Student: How does a nanobody grip a site where oily side chains lie among charged ones? The target is an ATP-dependent DNA ligase family profile domain-containing protein.

Target sequence: MGRRKPTGKSEFVLFDVYYEDGSRTSNRKVPSDVVGGLEGDEPARDFFEAQDREIAERSGRSRSPIQRIARSSTK

Starting nanobody: EVQLVESGGGLVQPGRSLTLSCAASGSTGSGYLDGWYRQAPGKQRELVAAIYSTVTFYADSVKGRFTISRDNAKNSIYLQMNSLRPEDTALYYCARLDLDGLGPEYWGQGTQVTVSS

This is the structural model for those sequences.
């Protein structure tokens, strides 16, 4: 029963992804509608794990497992 | 270029089921998040369900009732909608989003689902 989605905000949410080997990637995007529900940001972690797996299959190089994710600073 | 064509909408009574289909005219699955969105009159478009690789996502309002799936052999994405309610009434769109980069978003024209006594 929501009203219209605010048009002055990003339709994507950006995350930084931290890996167990100490590396990170930044400003990874996911549709804003995928996060913020009862499971919080956990669906975004699932998406990035799947994305990393798909990239690894295409490139032949794997990343270490994801340690944690955090929303990117927008300020 | 990808074209998406939805089908399977209709008028059904509350509590019944429908299956929506989305036929893609191009490659499916690689680098894309495929999903179903819906928009009721006077409301914002909202995500219903999405699939990327083997991972699925659902709006809270449809969890346990709707199931998204993909058949790569048919280049098709499906939405099984069970236990339909009047508030599920909307125009349903299939979408394909390229989230790996600056690639385009593809949207179908929509299929109407109406749940009414």
């Amino acid at each position: 029963m929501g009203r219209r989605k605010p048009t002055g905000k990003s339709e994507f949410v950006l995350f930084d992804v931290y890996y167990e080997d100490g590396s990170r990637t930044s400003n990874r995007k996911v549709p804003s509608d995928v996060v913020g529900g009862l499971e919080g940001d956990e669906p975004a972690r699932d998406f990035f794990e799947a994305q990393d797996r798909e990239i690894a299959e295409r490139s032949g190089r794997s990343r270490s497992p994801i340690q944690r994710i955090a929303r990117s600073s927008t300020k | 270029e990808v074209q998406l064509v939805e089908s399977g909408g209709g008028l059904v009574q509350p509590g019944r089921s429908l299956t929506l289909s989305c036929a893609a005219s191009g490659s499916t699955g690689s680098g894309y998040l495929d999903g179903w969105y819906r928009q009721a009159p006077g409301k914002q478009r909202e995500l219903v369900a999405a699939i990327y690789s083997t991972v699925t996502f659902y709006a809270d309002s449809v969890k346990g009732r709707f199931t998204i799936s993909r058949d790569n052999a048919k280049n098709s994405i499906y939405l099984q909608m069970n236990s339909l309610r009047p508030e599920d009434t909307a125009l349903y769109y299939c979408a394909r989003l390229d989230l790996d980069g600056l690639g385009p978003e593809y949207w179908g024209q929509g299929t109407q689902v109406t749940v009414s006594s």

Tutor: It has to cover the hydrophobic surface while leaving the charges access to water or a polar partner. Every structure and outcome here is computed, with no binding measurement behind it. Numbering is sequential along each chain, not by an antibody scheme.

Student: In the first round, should I expect G103W to leave binding intact, or change it?

Tutor: Change it, for the better, by prediction. Gly103 in the binder's CDR3 has no lasting contact, whereas tryptophan rests against the target's strand residues Phe12 and Lys29, and the pose shifts. Its broad ring probably suits both the phenyl group and the hydrocarbon stretch of lysine. This variant becomes the current lead.

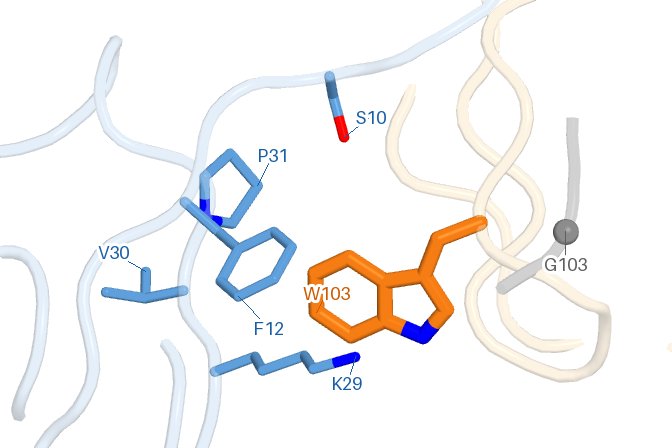
G103W by target Phe12, Lys29, Val30 and Pro31, with the old binder laid onto the new pose, the old side chain gray, the new orange and target residues blue. Dashes in these pictures mark polar contacts in a single prediction; only those that persist from model to model count as bonds in the text.

Student: Would adding E105Y make binding worse or better?

Tutor: Far worse, as modelled. Glu105 in CDR3 only grazes target Gly8, Lys9 and Ser10, yet with tyrosine no reliable pose emerges. The rigid ring may be hard to fit, though such faint contacts do not explain so large a loss.

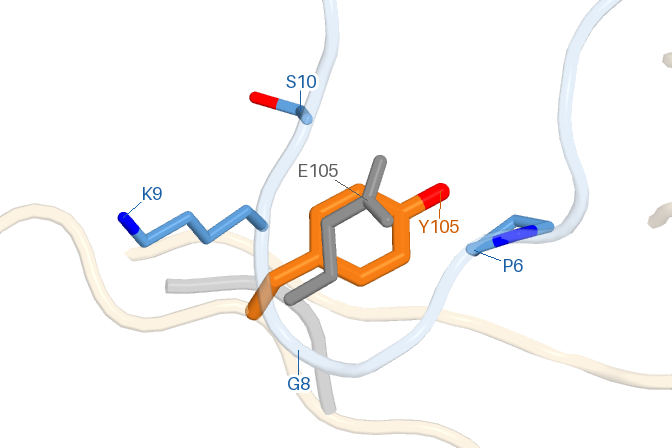
E105Y laid onto the earlier pose, by target Pro6, Gly8, Lys9 and Ser10.

Student: Does V55G give the target a stronger partner than the current lead?

Tutor: No, a much weaker one is predicted. Val55 in CDR2 lies against Asp46 and Ala50 on a target helix, and with glycine the binder cannot be placed confidently. Glycine removes that packing surface and may also loosen the loop.

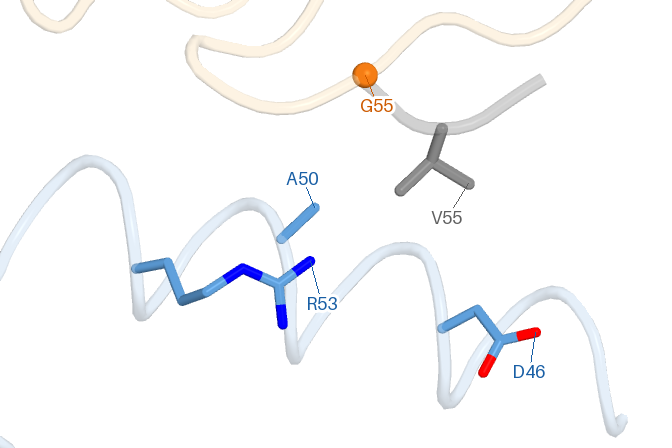
V55G with target Asp46, Ala50 and Arg53.

Student: I only have budget for variants that improve binding. Does G31S qualify?

Tutor: It qualifies; predicted binding goes up. Gly31 in CDR1 has no steady partner, but serine hydrogen-bonds to target Glu54. Binder Tyr52 also gains packing and a hydrogen bond with that glutamate, while binder Ser53 loses its bond to it. Hydroxyls suit a carboxylate, and this arrangement apparently serves it better. The current lead now carries G103W and G31S.

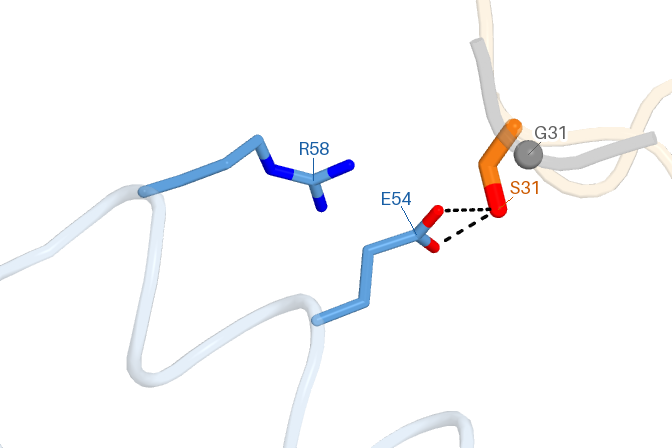
G31S with target Glu54 and Arg58.

Student: What's the binding outcome of T54D?

Tutor: A large predicted reduction. Thr54 in CDR2 just brushes target Arg53, so aspartate might seem to offer a salt bridge, but the variant has no dependable pose. The same target helix carries Asp46 and Glu54, which may make another negative charge unwelcome.

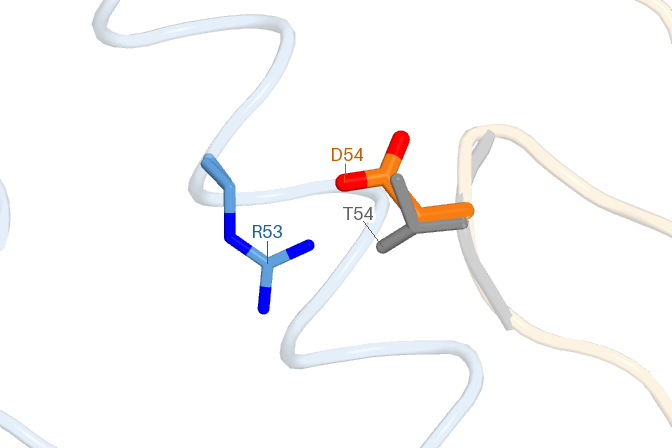
T54D laid onto the earlier pose, by target Arg53.

Student: Should I expect Y106Q to leave binding intact?

Tutor: No, expect a change for the worse. Tyr106 in CDR3 leans on target Arg3, and glutamine holds no contact, plausibly because arginine favors a flat ring. Hydrogen bonds to target Glu54 also pass from binder Ser31 and Tyr52 to Ser30 and Ser53, and binder Leu33 parts from target Phe47, so the cost may not be purely local.

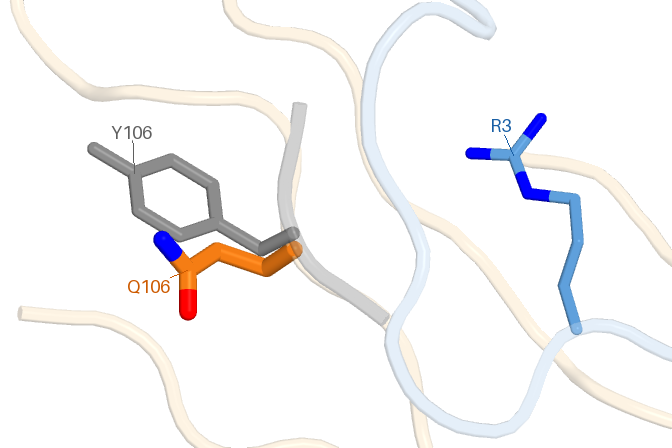
Y106Q with target Arg3.

Student: Hypothetically, would Y52P make the binder worse or better?

Tutor: Much worse, the prediction says. Tyr52 in CDR2 covers target Phe47, Ala50, Gln51 and Glu54 and hydrogen-bonds to that glutamate. With proline, no convincing complex appears. Proline lacks both the aromatic ring and the hydroxyl, and may distort the backbone too.

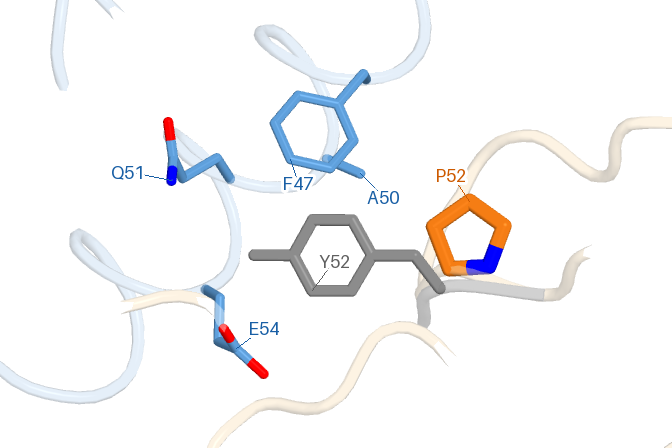
Y52P laid onto the earlier pose, by target Phe47, Ala50, Gln51 and Glu54.

Student: Does L33M give the target a stronger partner?

Tutor: Yes, a stronger one, as computed. Leu33 in CDR1 touches target Pro31 and Phe47; methionine keeps both and reaches Val34 as well. Its longer, unbranched chain probably follows this hydrophobic patch more closely. Elsewhere, binder Trp107 trades target Pro6 for Arg3. L33M joins the current lead.

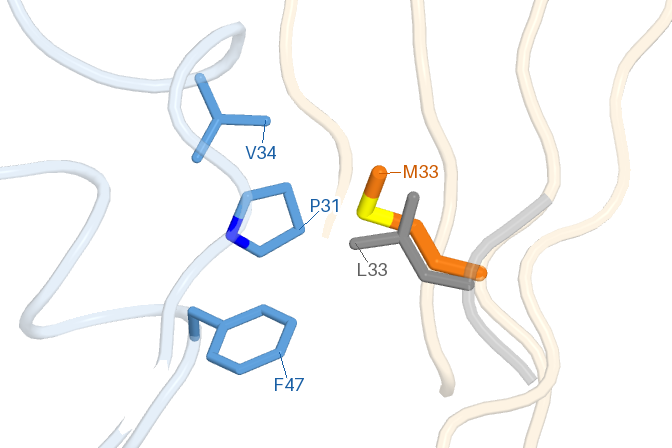
L33M with target Pro31, Val34 and Phe47.

Student: On this new lead, does T54D qualify for my budget?

Tutor: It doesn't; predicted binding falls steeply. Binder Thr54 now hydrogen-bonds to target Arg53, and aspartate again leaves the pose uncertain. A neighboring arginine is apparently not enough to make an acid a good replacement for a small, neutral side chain.

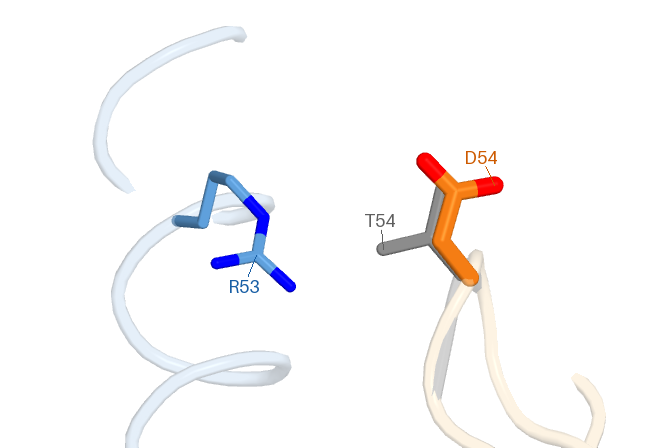
T54D overlaid on the earlier pose, beside target Arg53.

Student: What's the outcome of W103I?

Tutor: A reduction in modelled binding. In the current lead, Trp103 spans target Lys29, Val30, Pro31 and Phe47. Isoleucine keeps none of these contacts, although binder Leu97 picks up target Phe12. Hydrophobicity without the ring's reach seems insufficient.

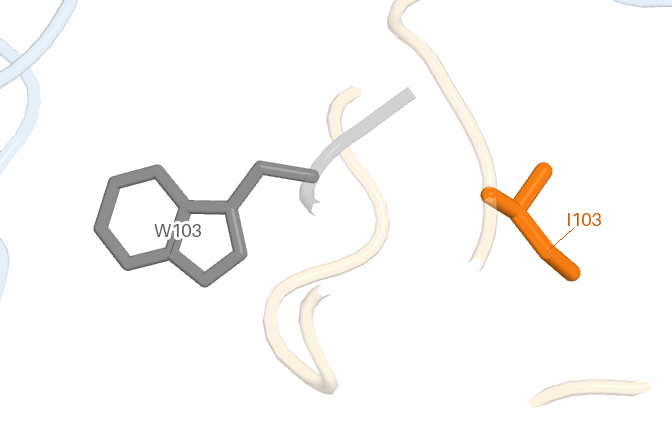
W103I, the old binder laid onto the new pose, with no target residue near enough to draw.

Student: Would W103D leave binding intact, or change it?

Tutor: Change it, greatly for the worse, by prediction. Aspartate gives up the tryptophan's packing and merely skims target Arg4. The pose moves, binder Ser31 loses its bond to target Glu54, and binder Trp107 leaves target Arg3. A short, charged group is presumably a poor match for that largely nonpolar patch.

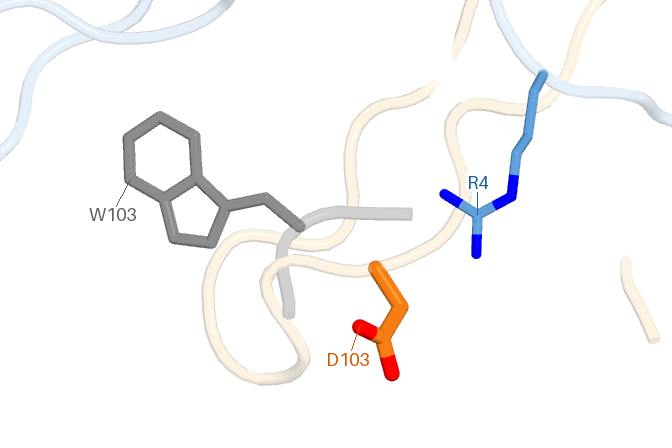
W103D, the old binder laid onto the new pose, with target Arg4.

Student: Would S53R make binding worse or better?

Tutor: Neither, as predicted. Ser53 in CDR2 lightly touches target Ala50, Arg53 and Glu54. Arginine packs against target Glu54 and forms a salt bridge with Glu57, while binder Gln3 and Trp107 gain contact with target Met1 and Pro6, respectively. However, binder Thr54 loses its bond to target Arg53. These effects may cancel, and exposed salt bridges often add little. The current lead keeps serine.

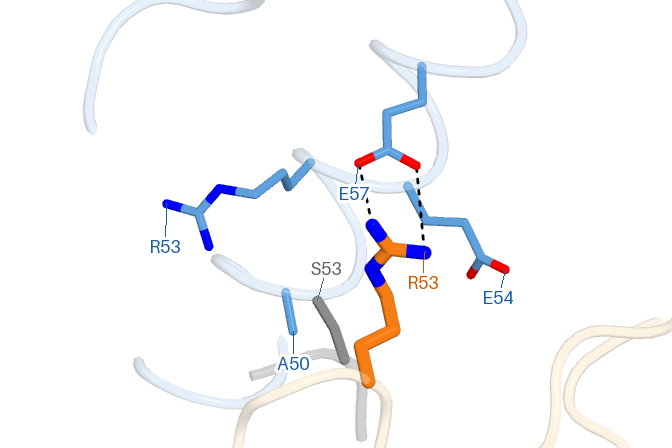
S53R with target Ala50, Arg53, Glu54 and Glu57.

Student: Does W103S make a stronger partner than the current lead?

Tutor: No, a weaker one is expected. Serine makes no lasting contact where tryptophan covers target Lys29 through Pro31 and Phe47. Since serine is uncharged, lost packing alone seems enough to hurt.

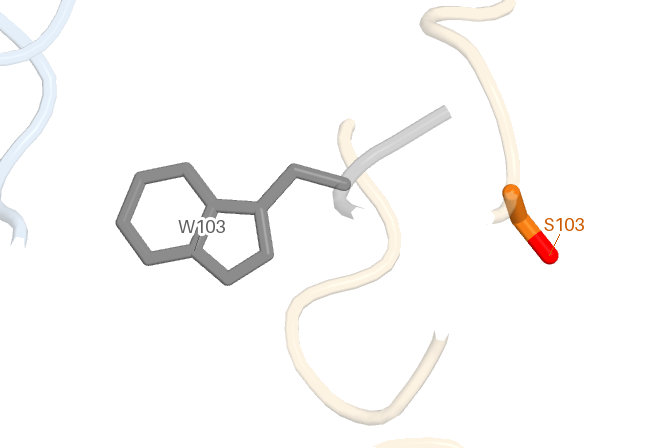
W103S, the old binder laid onto the new pose, with no target residue close enough to show.

Student: Does T54W qualify as an improvement?

Tutor: It doesn't; computed binding drops sharply. The substitution removes the threonine that hydrogen-bonds to target Arg53, and no trustworthy pose remains. Tryptophan may crowd the helix. Taken with aspartate, it suggests that this position prefers something small, polar and neutral.

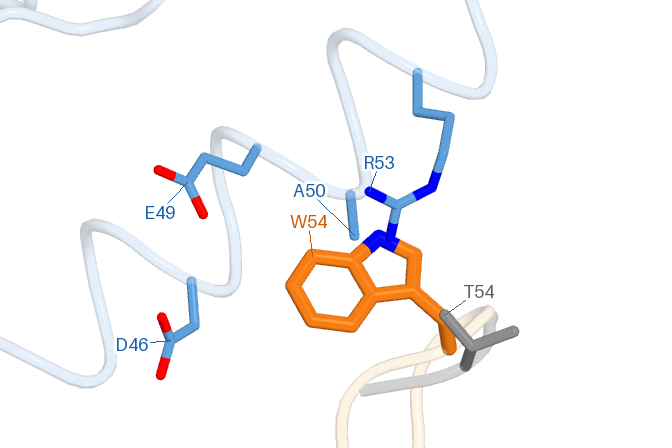
T54W laid onto the earlier pose, by target Asp46, Glu49, Ala50 and Arg53.

Student: What's the binding outcome of Y52V?

Tutor: A large predicted reduction, with no credible placement of the binder. Valine is hydrophobic, but probably too short to cover the target helix from Phe47 to Glu54 as tyrosine does, and its side chain cannot hydrogen-bond.

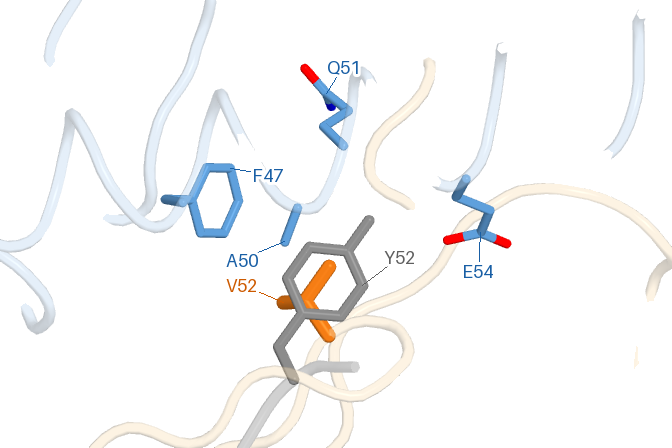
Y52V with target Phe47, Ala50, Gln51 and Glu54.

Student: Should I expect Y52N to change binding?

Tutor: Yes, expect it to be far worse. Asparagine can donate a hydrogen bond, yet the pose is unresolved. It likely cannot both reach target Glu54 and replace the ring's packing against Phe47, Ala50 and Gln51.

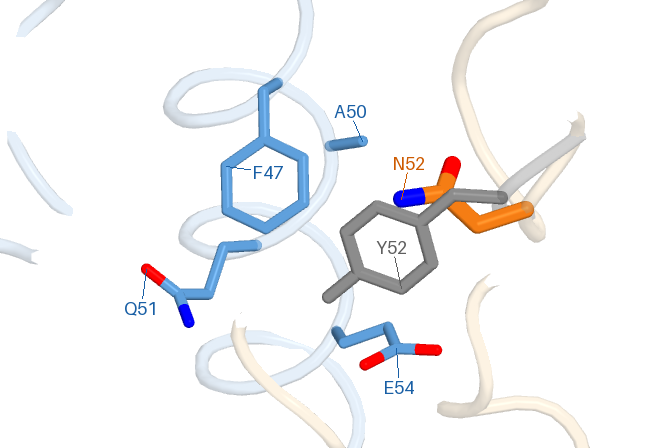
Y52N laid onto the earlier pose, by target Phe47, Ala50, Gln51 and Glu54.

Student: Would W103E make the binder worse or better?

Tutor: Worse, as modelled. Glutamate forms no steady contact, not even with target Lys29, which the tryptophan lies against. That lysine seems more useful here as a packing surface than as a charge. The loss is milder than with aspartate, where the pose also shifts.

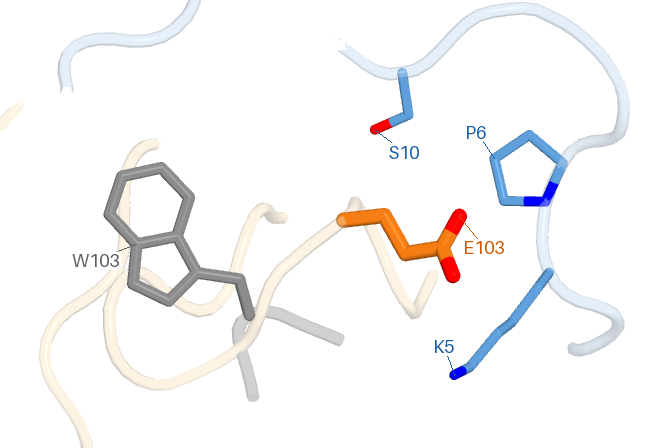
W103E, the old binder laid onto the new pose, with target Lys5, Pro6 and Ser10.

Student: Does E105M give the target a stronger partner?

Tutor: No, an equivalent one, by prediction. Binder Glu105 now only grazes target Gly2, and methionine has no stable contact; the pose shifts and binder Trp107 leaves target Arg3. The charge therefore looks dispensable, and tyrosine's trouble here may lie in its shape. The current lead keeps glutamate.

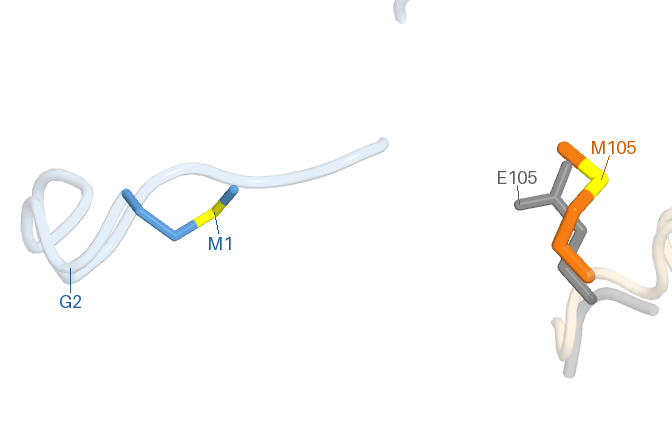
E105M with target Met1 and Gly2.

Student: Does Y52H earn a place in my budget?

Tutor: It doesn't; predicted binding goes far down, and the binder has no reliable pose. Histidine is aromatic and can hydrogen-bond, but it is shorter and more polar than tyrosine. It probably cannot rest on target Phe47 and Ala50 while also reaching Glu54.

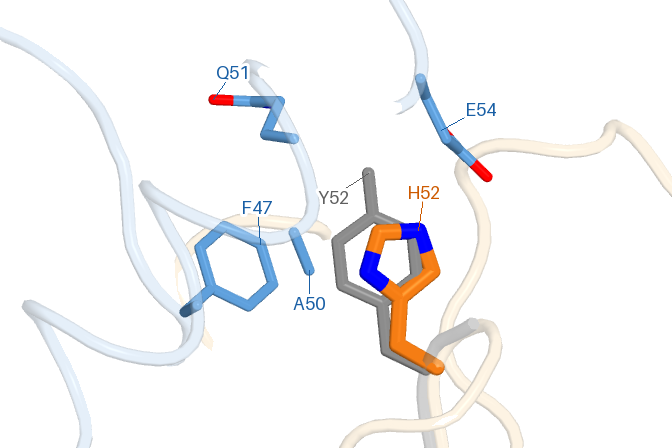
Y52H laid onto the earlier pose, by target Phe47, Ala50, Gln51 and Glu54.

Student: Which design ranks highest overall?

Tutor: The one carrying G31S, L33M and G103W. It is predicted to bind far better than the start, with moderate confidence in its interface.

Its sequence: EVQLVESGGGLVQPGRSLTLSCAASGSTGSSYMDGWYRQAPGKQRELVAAIYSTVTFYADSVKGRFTISRDNAKNSIYLQMNSLRPEDTALYYCARLDLDGLWPEYWGQGTQVTVSS

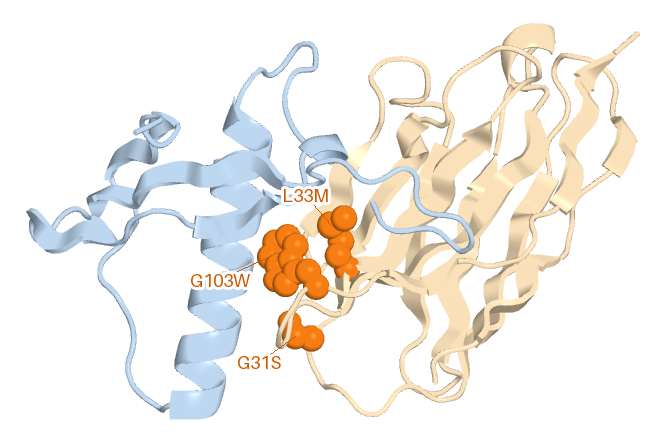
The whole final complex, with the target pale blue, the binder pale orange and side chains that differ from the start as orange spheres.

Student: So what does this target want from a binder?

Tutor: The predictions favor broad nonpolar cover around target Pro31 and Phe47, from a large aromatic ring at binder position 103 and a flexible methionine at 33. Along the target helix, they favor binder Tyr52 for both ring and hydroxyl, Val55 for compact packing, and the small hydroxyl residues Ser31 and Thr54 to meet target Glu54 and Arg53, respectively.

Other modelled contacts go untested by substitution. Binder Phe57 sits against target Val34, Pro43 and Phe47, binder Tyr37 and Leu47 meet target Asp33, and binder Asp60 and Lys63 hold the target loop at Leu38 and Glu39.

On the binder, the predictions argue against replacing Tyr52, shrinking Trp103, stripping the side chain from Val55 or the ring from Tyr106, and placing aspartate or tryptophan at 54 or tyrosine at 105. None of the added charges improves predicted binding; the gains come with wider packing and well-placed neutral hydrogen-bond donors.